Designing a minibinder for a PTS IIA subunit

How does a small protein grip a surface that is partly oily and partly charged? Covering hydrocarbon is usually favorable, but covering a polar group strips away its water, a cost that needs repaying. This mostly helical site on a PTS system IIA subunit from Bacillota presents both kinds of chemistry side by side.

Target sequence, possibly a single domain: MTDRSKMSLEEISFQIILYAGNARSFSMEGIALAREKKFEEARKKIEDAESAFVEAHHFQTELLQTEANGEPITPSVLLVHAQDHLMTSMTVKELAAEIIFLHESK

Starting binder, 80 residues: SLLEIRRRNFAELKVVIEYIIKDYRRRAKKLPRKRKALLRKIDAAEDLLNEIARSGDPDPDKVAELKARLLDIIREVNNR

The binder meets the target with its first and third helices. Every structure and binding effect described here is a computational prediction, not a measurement. All changes are in the binder, and each mutant is built on and compared with the working design, the best so far.

1. If you try p.Leu71Phe, what do you anticipate for binding? Prediction: a large decline. Leu71, in the binder's third helix, rests against target Phe14, Gln15 and Leu18. The mutant has no reliable modelled placement, so its contacts are unknown, but a rigid ring may be too bulky for the space that leucine fills.

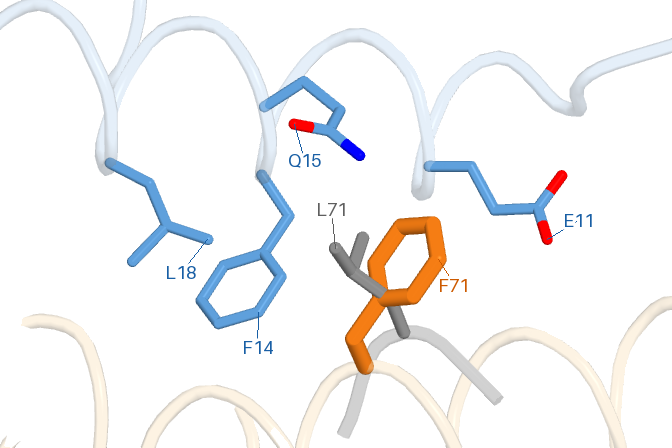
The p.Leu71Phe change near target Phe14, Gln15 and Leu18, with the old side chain gray, the new one orange and target residues blue, as in every close-up. These views use one predicted model apiece and draw its polar contacts as dashes; some don't hold up in repeat predictions, and the text doesn't count them.

2. Would p.Tyr19Met hurt the binder's grip? Prediction: yes, it would weaken binding. Tyr19, in the binder's first helix, lies against target Leu78. With methionine the complex becomes uncertain. Perhaps a flexible chain covers that leucine less well than a broad ring does.

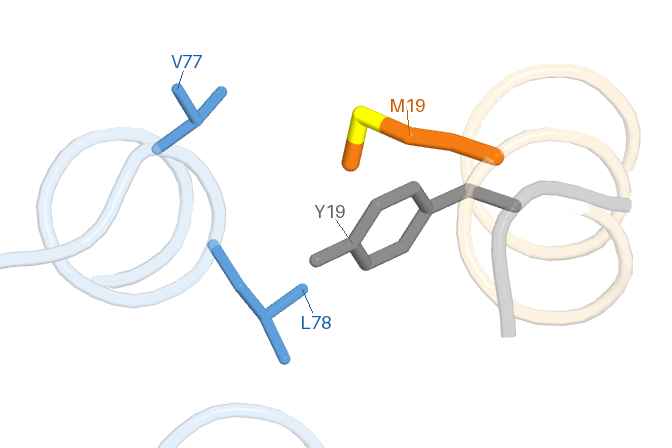
The p.Tyr19Met change beside target Val77 and Leu78.

3. Suppose we can only afford mutants that improve binding. Does p.Glu12Ile qualify? Prediction: it doesn't; binding falls sharply. Binder Glu12 forms a salt bridge from the first helix to target Arg24. No dependable arrangement emerges with isoleucine, which cannot pair with a charge and probably leaves the arginine without its partner.

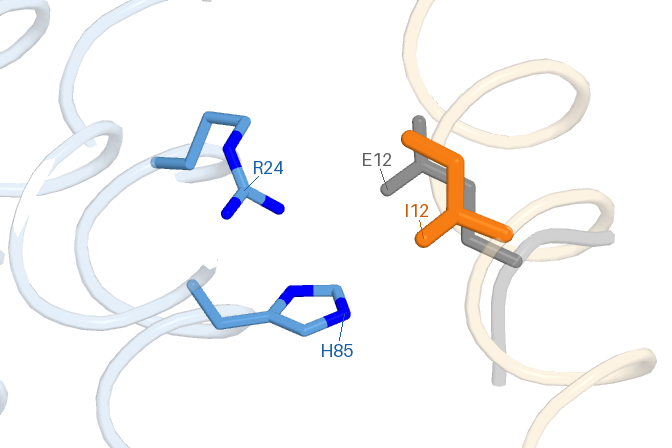
The p.Glu12Ile change beside target Arg24 and His85.

4. Does p.Tyr24Phe hold the target more firmly than the working design does? Prediction: no, less firmly. Binder Tyr24, in the first helix, only grazes target Glu10, yet removing its hydroxyl leaves the docking in doubt. So faint a contact does not explain the loss.

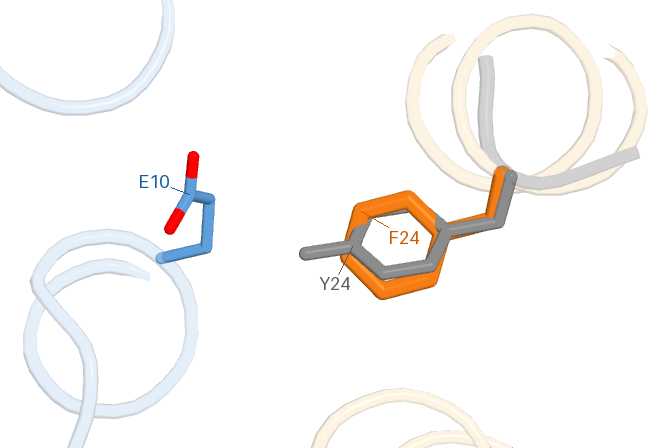
The p.Tyr24Phe change near target Glu10.

5. Does p.Asn78Leu leave affinity intact? Prediction: no, affinity drops steeply. At the end of the binder's third helix, Asn78 touches and hydrogen-bonds to Ser8 in a target loop. The mutant cannot be positioned with confidence. Leucine may give up that bond without supplying useful packing in return.

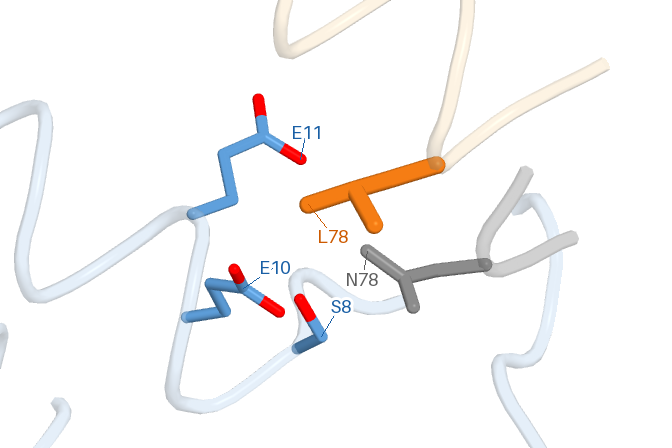
The p.Asn78Leu change beside target Ser8, Glu10 and Glu11.

6. What would you expect from p.Asn9Ile? Prediction: a large decline in binding. Asn9, in the binder's first helix, sits against target Ser25, and the mutant yields no trustworthy complex. A branched hydrocarbon plausibly suits this small polar neighbor less well than an amide does.

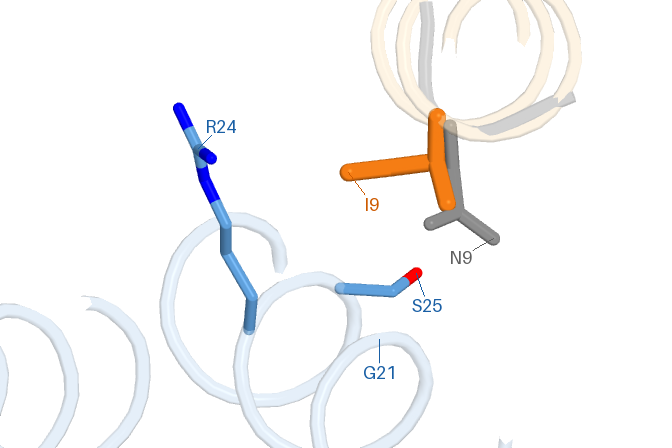
The p.Asn9Ile change beside target Gly21, Arg24 and Ser25.

7. Would p.Asp23Leu hurt the grip? Prediction: no, it would improve it. Asp23, in the binder's first helix, has no lasting contact with the target, and leucine merely brushes target Glu10. New packing hardly accounts for the gain. Removing a negative charge near that glutamate may help, as may leucine's greater liking for helices. This mutant becomes the working design.

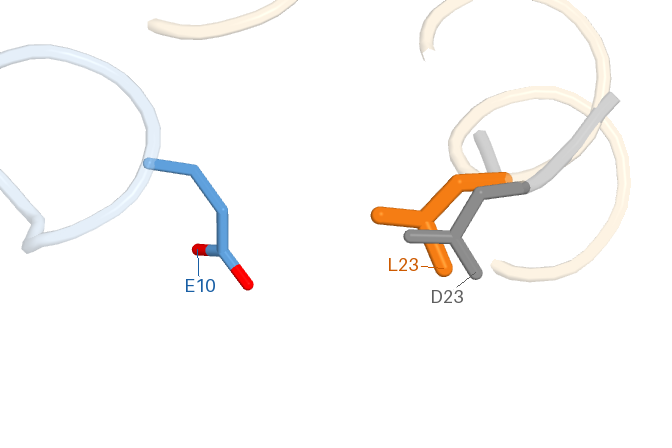
The p.Asp23Leu change near target Glu10.

8. If only better binders make the cut, does p.Val16Asn? Prediction: it doesn't; binding goes down. Val16, in the binder's first helix, nestles against target Phe14 and Ile17. Asparagine keeps Ile17 and hydrogen-bonds to target His81, but lets go of Phe14. Farther off, binder Arg75 and Asn78 lose their packing against target Glu11 and Ser8, respectively. The new bond apparently cannot repay the lost nonpolar contact.

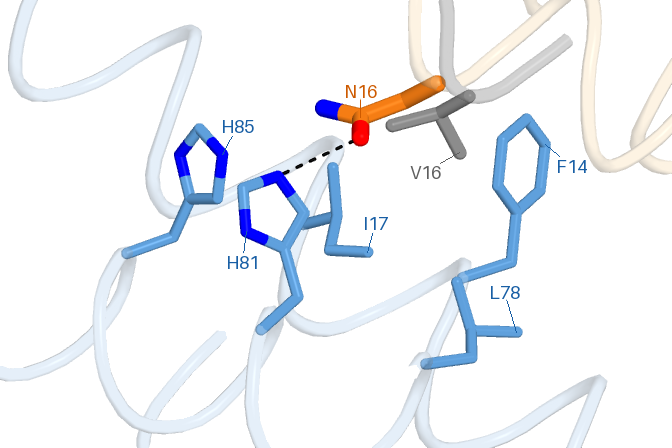
The p.Val16Asn change among target Phe14, Ile17 and His81.

9. Is the target bound more firmly with p.Leu71Asn? Prediction: no, less firmly. In the working design, binder Leu71 leans on target Phe14 and Gln15, whereas asparagine offers only a hydrogen bond to Gln15. Together with the earlier phenylalanine, this suggests that the position needs both nonpolar character and moderate size.

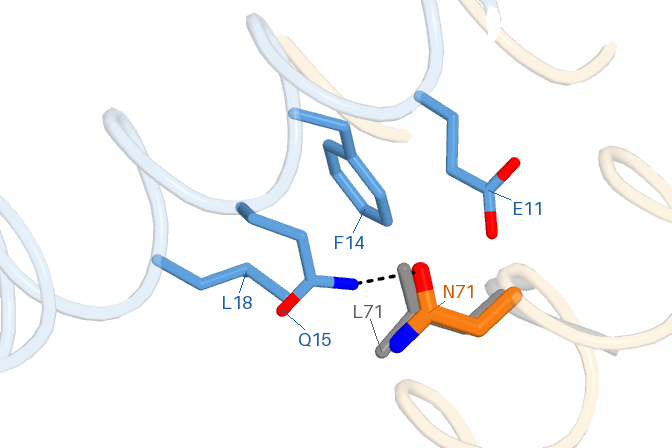
The p.Leu71Asn change beside target Phe14, Gln15 and Leu18.

10. Does affinity survive p.Leu70Tyr intact? Prediction: no, it drops. At this position in the binder's third helix, leucine and tyrosine both touch target Phe14, so the contacts alone give no explanation. The larger ring, with its polar tip, may fit less comfortably.

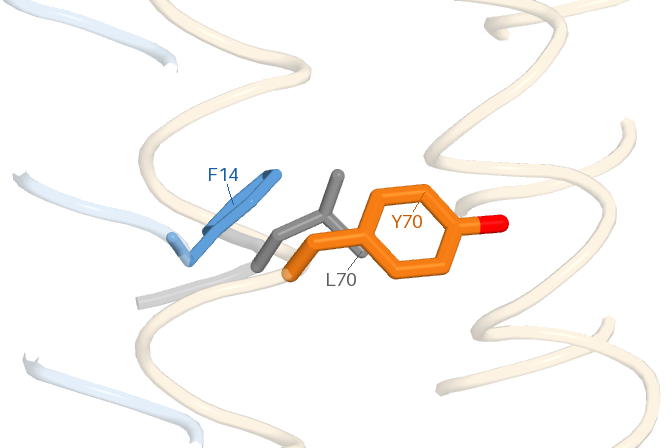
The p.Leu70Tyr change beside target Phe14.

11. What do you anticipate from p.Ile20Leu? Prediction: an improvement in binding. Binder Ile20, in the first helix, touched target Phe14 in the starting design but has no consistent contact in the working design. Leucine reaches that ring. The two side chains are isomers, so shape is the likely explanation, with leucine branching farther from the backbone. We carry this change forward.

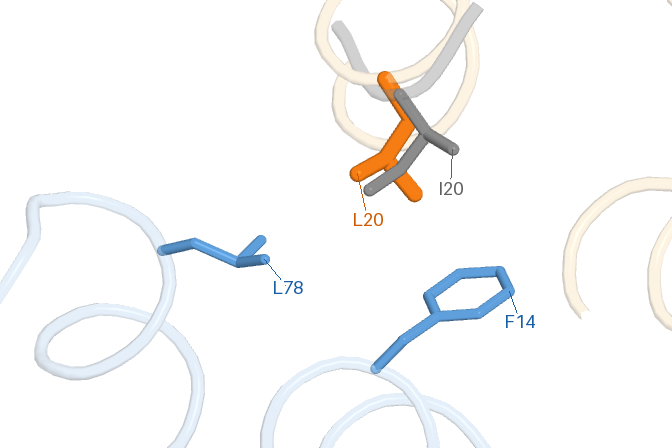
The p.Ile20Leu change near target Phe14 and Leu78.

12. Would p.Tyr24Phe, p.Leu70Ile and p.Asn78Phe together hurt the grip? Prediction: no, they would improve it. Binder Tyr24 by now hydrogen-bonds to target Glu10, a contact that phenylalanine gives up. Binder Ile70 keeps leucine's contact with target Phe14, while binder Phe78 exchanges the bond to target Ser8 for packing against Glu10. Nearby, binder Ile74 gains contact with Glu10, and binder Asn79 engages target Met7 and the Ser8 backbone. Binder Arg27 loses its salt bridge to Glu10, and binder Leu71 parts from target Leu18. No single change can claim the gain, and p.Tyr24Phe alone was unfavorable in the starting design. All three enter the working design.

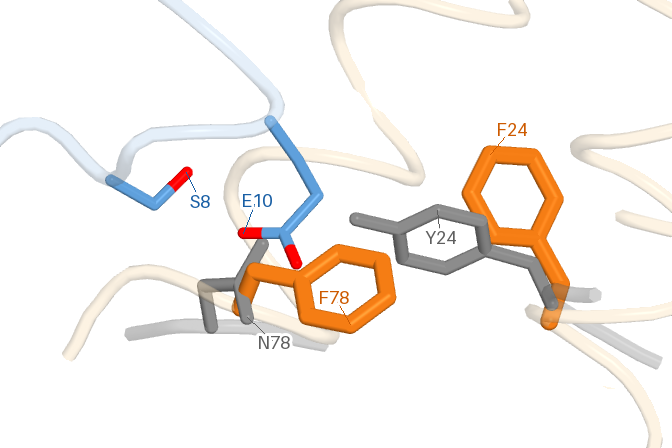
The p.Asn78Phe and p.Tyr24Phe changes near target Ser8 and Glu10.

13. On a budget reserved for improvements, does the combination of p.Ile74Val, p.Phe78Tyr and p.Asn79Leu qualify? Prediction: it doesn't; binding falls a long way. In the binder's third helix, the shorter Val74 keeps target Glu10 and Glu11 but loses Phe14, while Tyr78 meets Glu10 as phenylalanine does. In the binder's tail, Leu79 touches target Lys6, abandoning asparagine's contact with Met7 and its hydrogen bonds to Ser8 and Glu11. Either loss could matter, and this mutant cannot separate them.

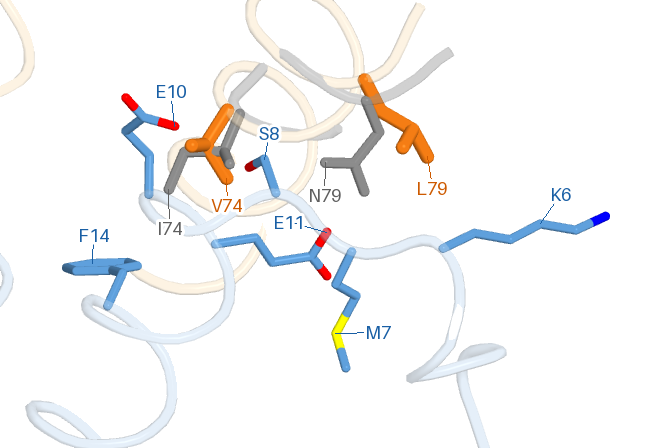
The p.Asn79Leu and p.Ile74Val changes near target Lys6, Met7, Ser8, Glu11 and Phe14.

14. Do p.Ser55Ala, p.Pro58Met and p.Phe78Asn together secure the target more firmly? Prediction: no, less firmly. Binder positions 55, in the second helix, and 58, in a loop, stay clear of the target before and after. Binder Asn78 regains its bond to target Ser8 but gives up the packing on Glu10, and binder Asn79 leaves target Met7. Binder Ile5 and Asn9 also loosen their hold on target Ser25. Suspicion falls on losing the ring, though the other changes could act through the fold.

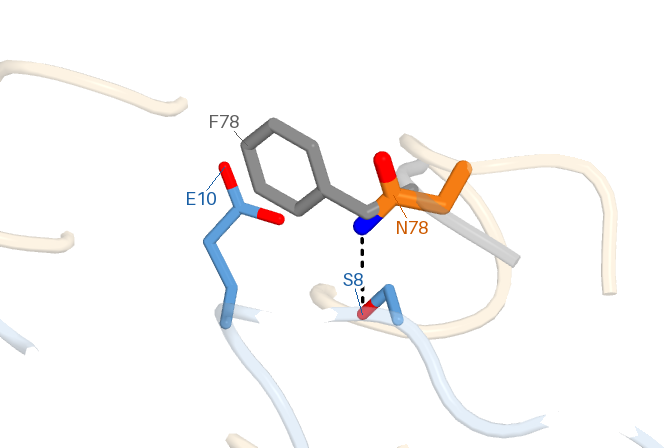
The p.Phe78Asn change beside target Ser8 and Glu10.

15. Does p.Phe78Gln leave affinity intact? Prediction: no, it drops sharply. Glutamine hydrogen-bonds to the backbone of target Lys6 and Ser8, and binder Arg27 recovers its salt bridge to target Glu10. However, the ring's packing against Glu10 disappears, and binder Asn79 loses its hold on target Met7 and Ser8. This lone change supports a real role for binder Phe78, perhaps in covering the glutamate's hydrocarbon stem while leaving Asn79 well placed.

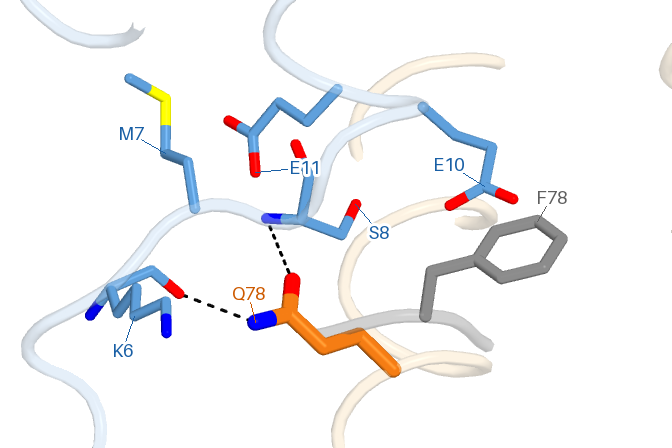
The p.Phe78Gln change near target Lys6, Met7, Ser8 and Glu10.

16. What would you anticipate from combining p.Ile5Ala, p.Lys67Ile and p.Ile70Val? Prediction: a large decline in binding. In the binder's first helix, Ile5 touches target Ser25, Met28 and Glu29, and alanine reaches none of them. In its third helix, Ile67 keeps target Leu18 but lacks lysine's hydrogen bond to Asn22, while Val70 still meets Phe14. Binder Leu2 also slips off target Glu29, and binder Leu71 off target Gln15. The losses probably add up, but their shares are unknown.

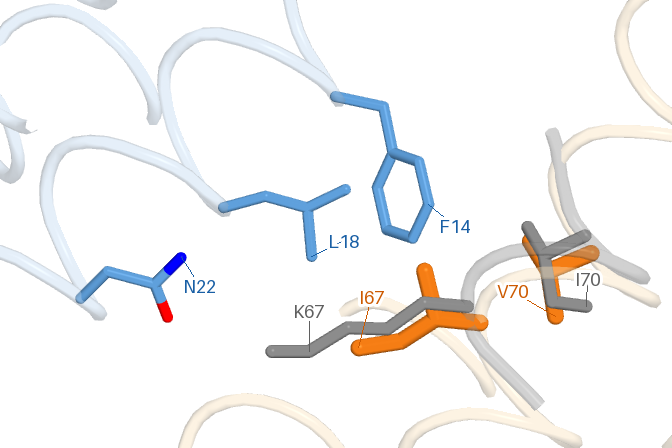
The p.Lys67Ile and p.Ile70Val changes near target Phe14, Leu18 and Asn22.

17. Would p.Leu13Gln hurt the grip? Prediction: no, binding should hold about steady. Leu13, in the binder's first helix, touches target Phe14, while glutamine instead meets Leu18 and hydrogen-bonds to Asn22. Binder Asn9 switches its hydrogen bond from target Ser25 to Asn22, and binder Lys67 loses its own to Asn22. Gains and losses seem to cancel, and the working design keeps leucine.

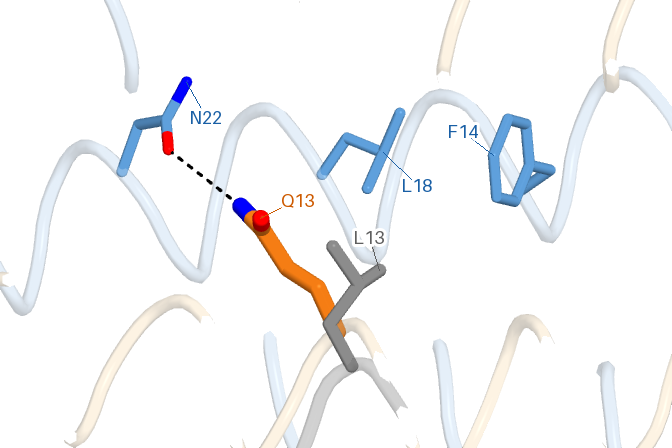
The p.Leu13Gln change beside target Phe14, Leu18 and Asn22.

The best design overall is mutant 12, carrying p.Ile20Leu, p.Asp23Leu, p.Tyr24Phe, p.Leu70Ile and p.Asn78Phe. It is predicted to bind far better than the starting binder, with a confidently modelled interface.

Final sequence: SLLEIRRRNFAELKVVIEYLIKLFRRRAKKLPRKRKALLRKIDAAEDLLNEIARSGDPDPDKVAELKARILDIIREVFNR

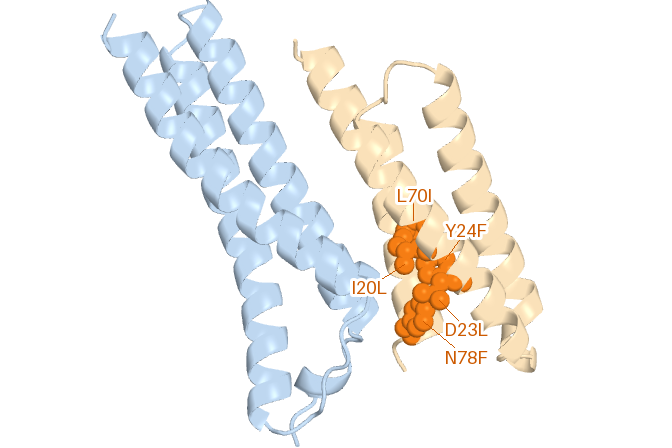
The whole final complex, with the target pale blue, the binder pale orange and side chains that differ from the start as orange spheres.

So what does this target want? The predictions favor surrounding its Phe14 with medium-sized aliphatic side chains, here binder Leu13, Val16, Ile17, Leu20, Ile70, Leu71 and Ile74. They disfavor rings at binder positions 70 and 71 and asparagine at 16 and 71, although position 13 tolerates glutamine.

Around that core, they favor binder Tyr19 against target Leu78, binder Asn9 by target Ser25, and glutamate over isoleucine at binder position 12, even though its starting salt bridge is not seen in the final model. Near target Glu10, they favor leucine over aspartate at binder position 23 and phenylalanine over glutamine at 78. Binder Ile5 against target Met28, binder Lys67 bonded to target Asn22 and binder Asn79 at the target's Ser8 loop also look worth keeping, though each was changed only alongside others.

Above all, the predictions favor nonpolar contacts of the right shape with well-placed polar partners around them, and they warn against giving up snug packing simply to add a hydrogen bond.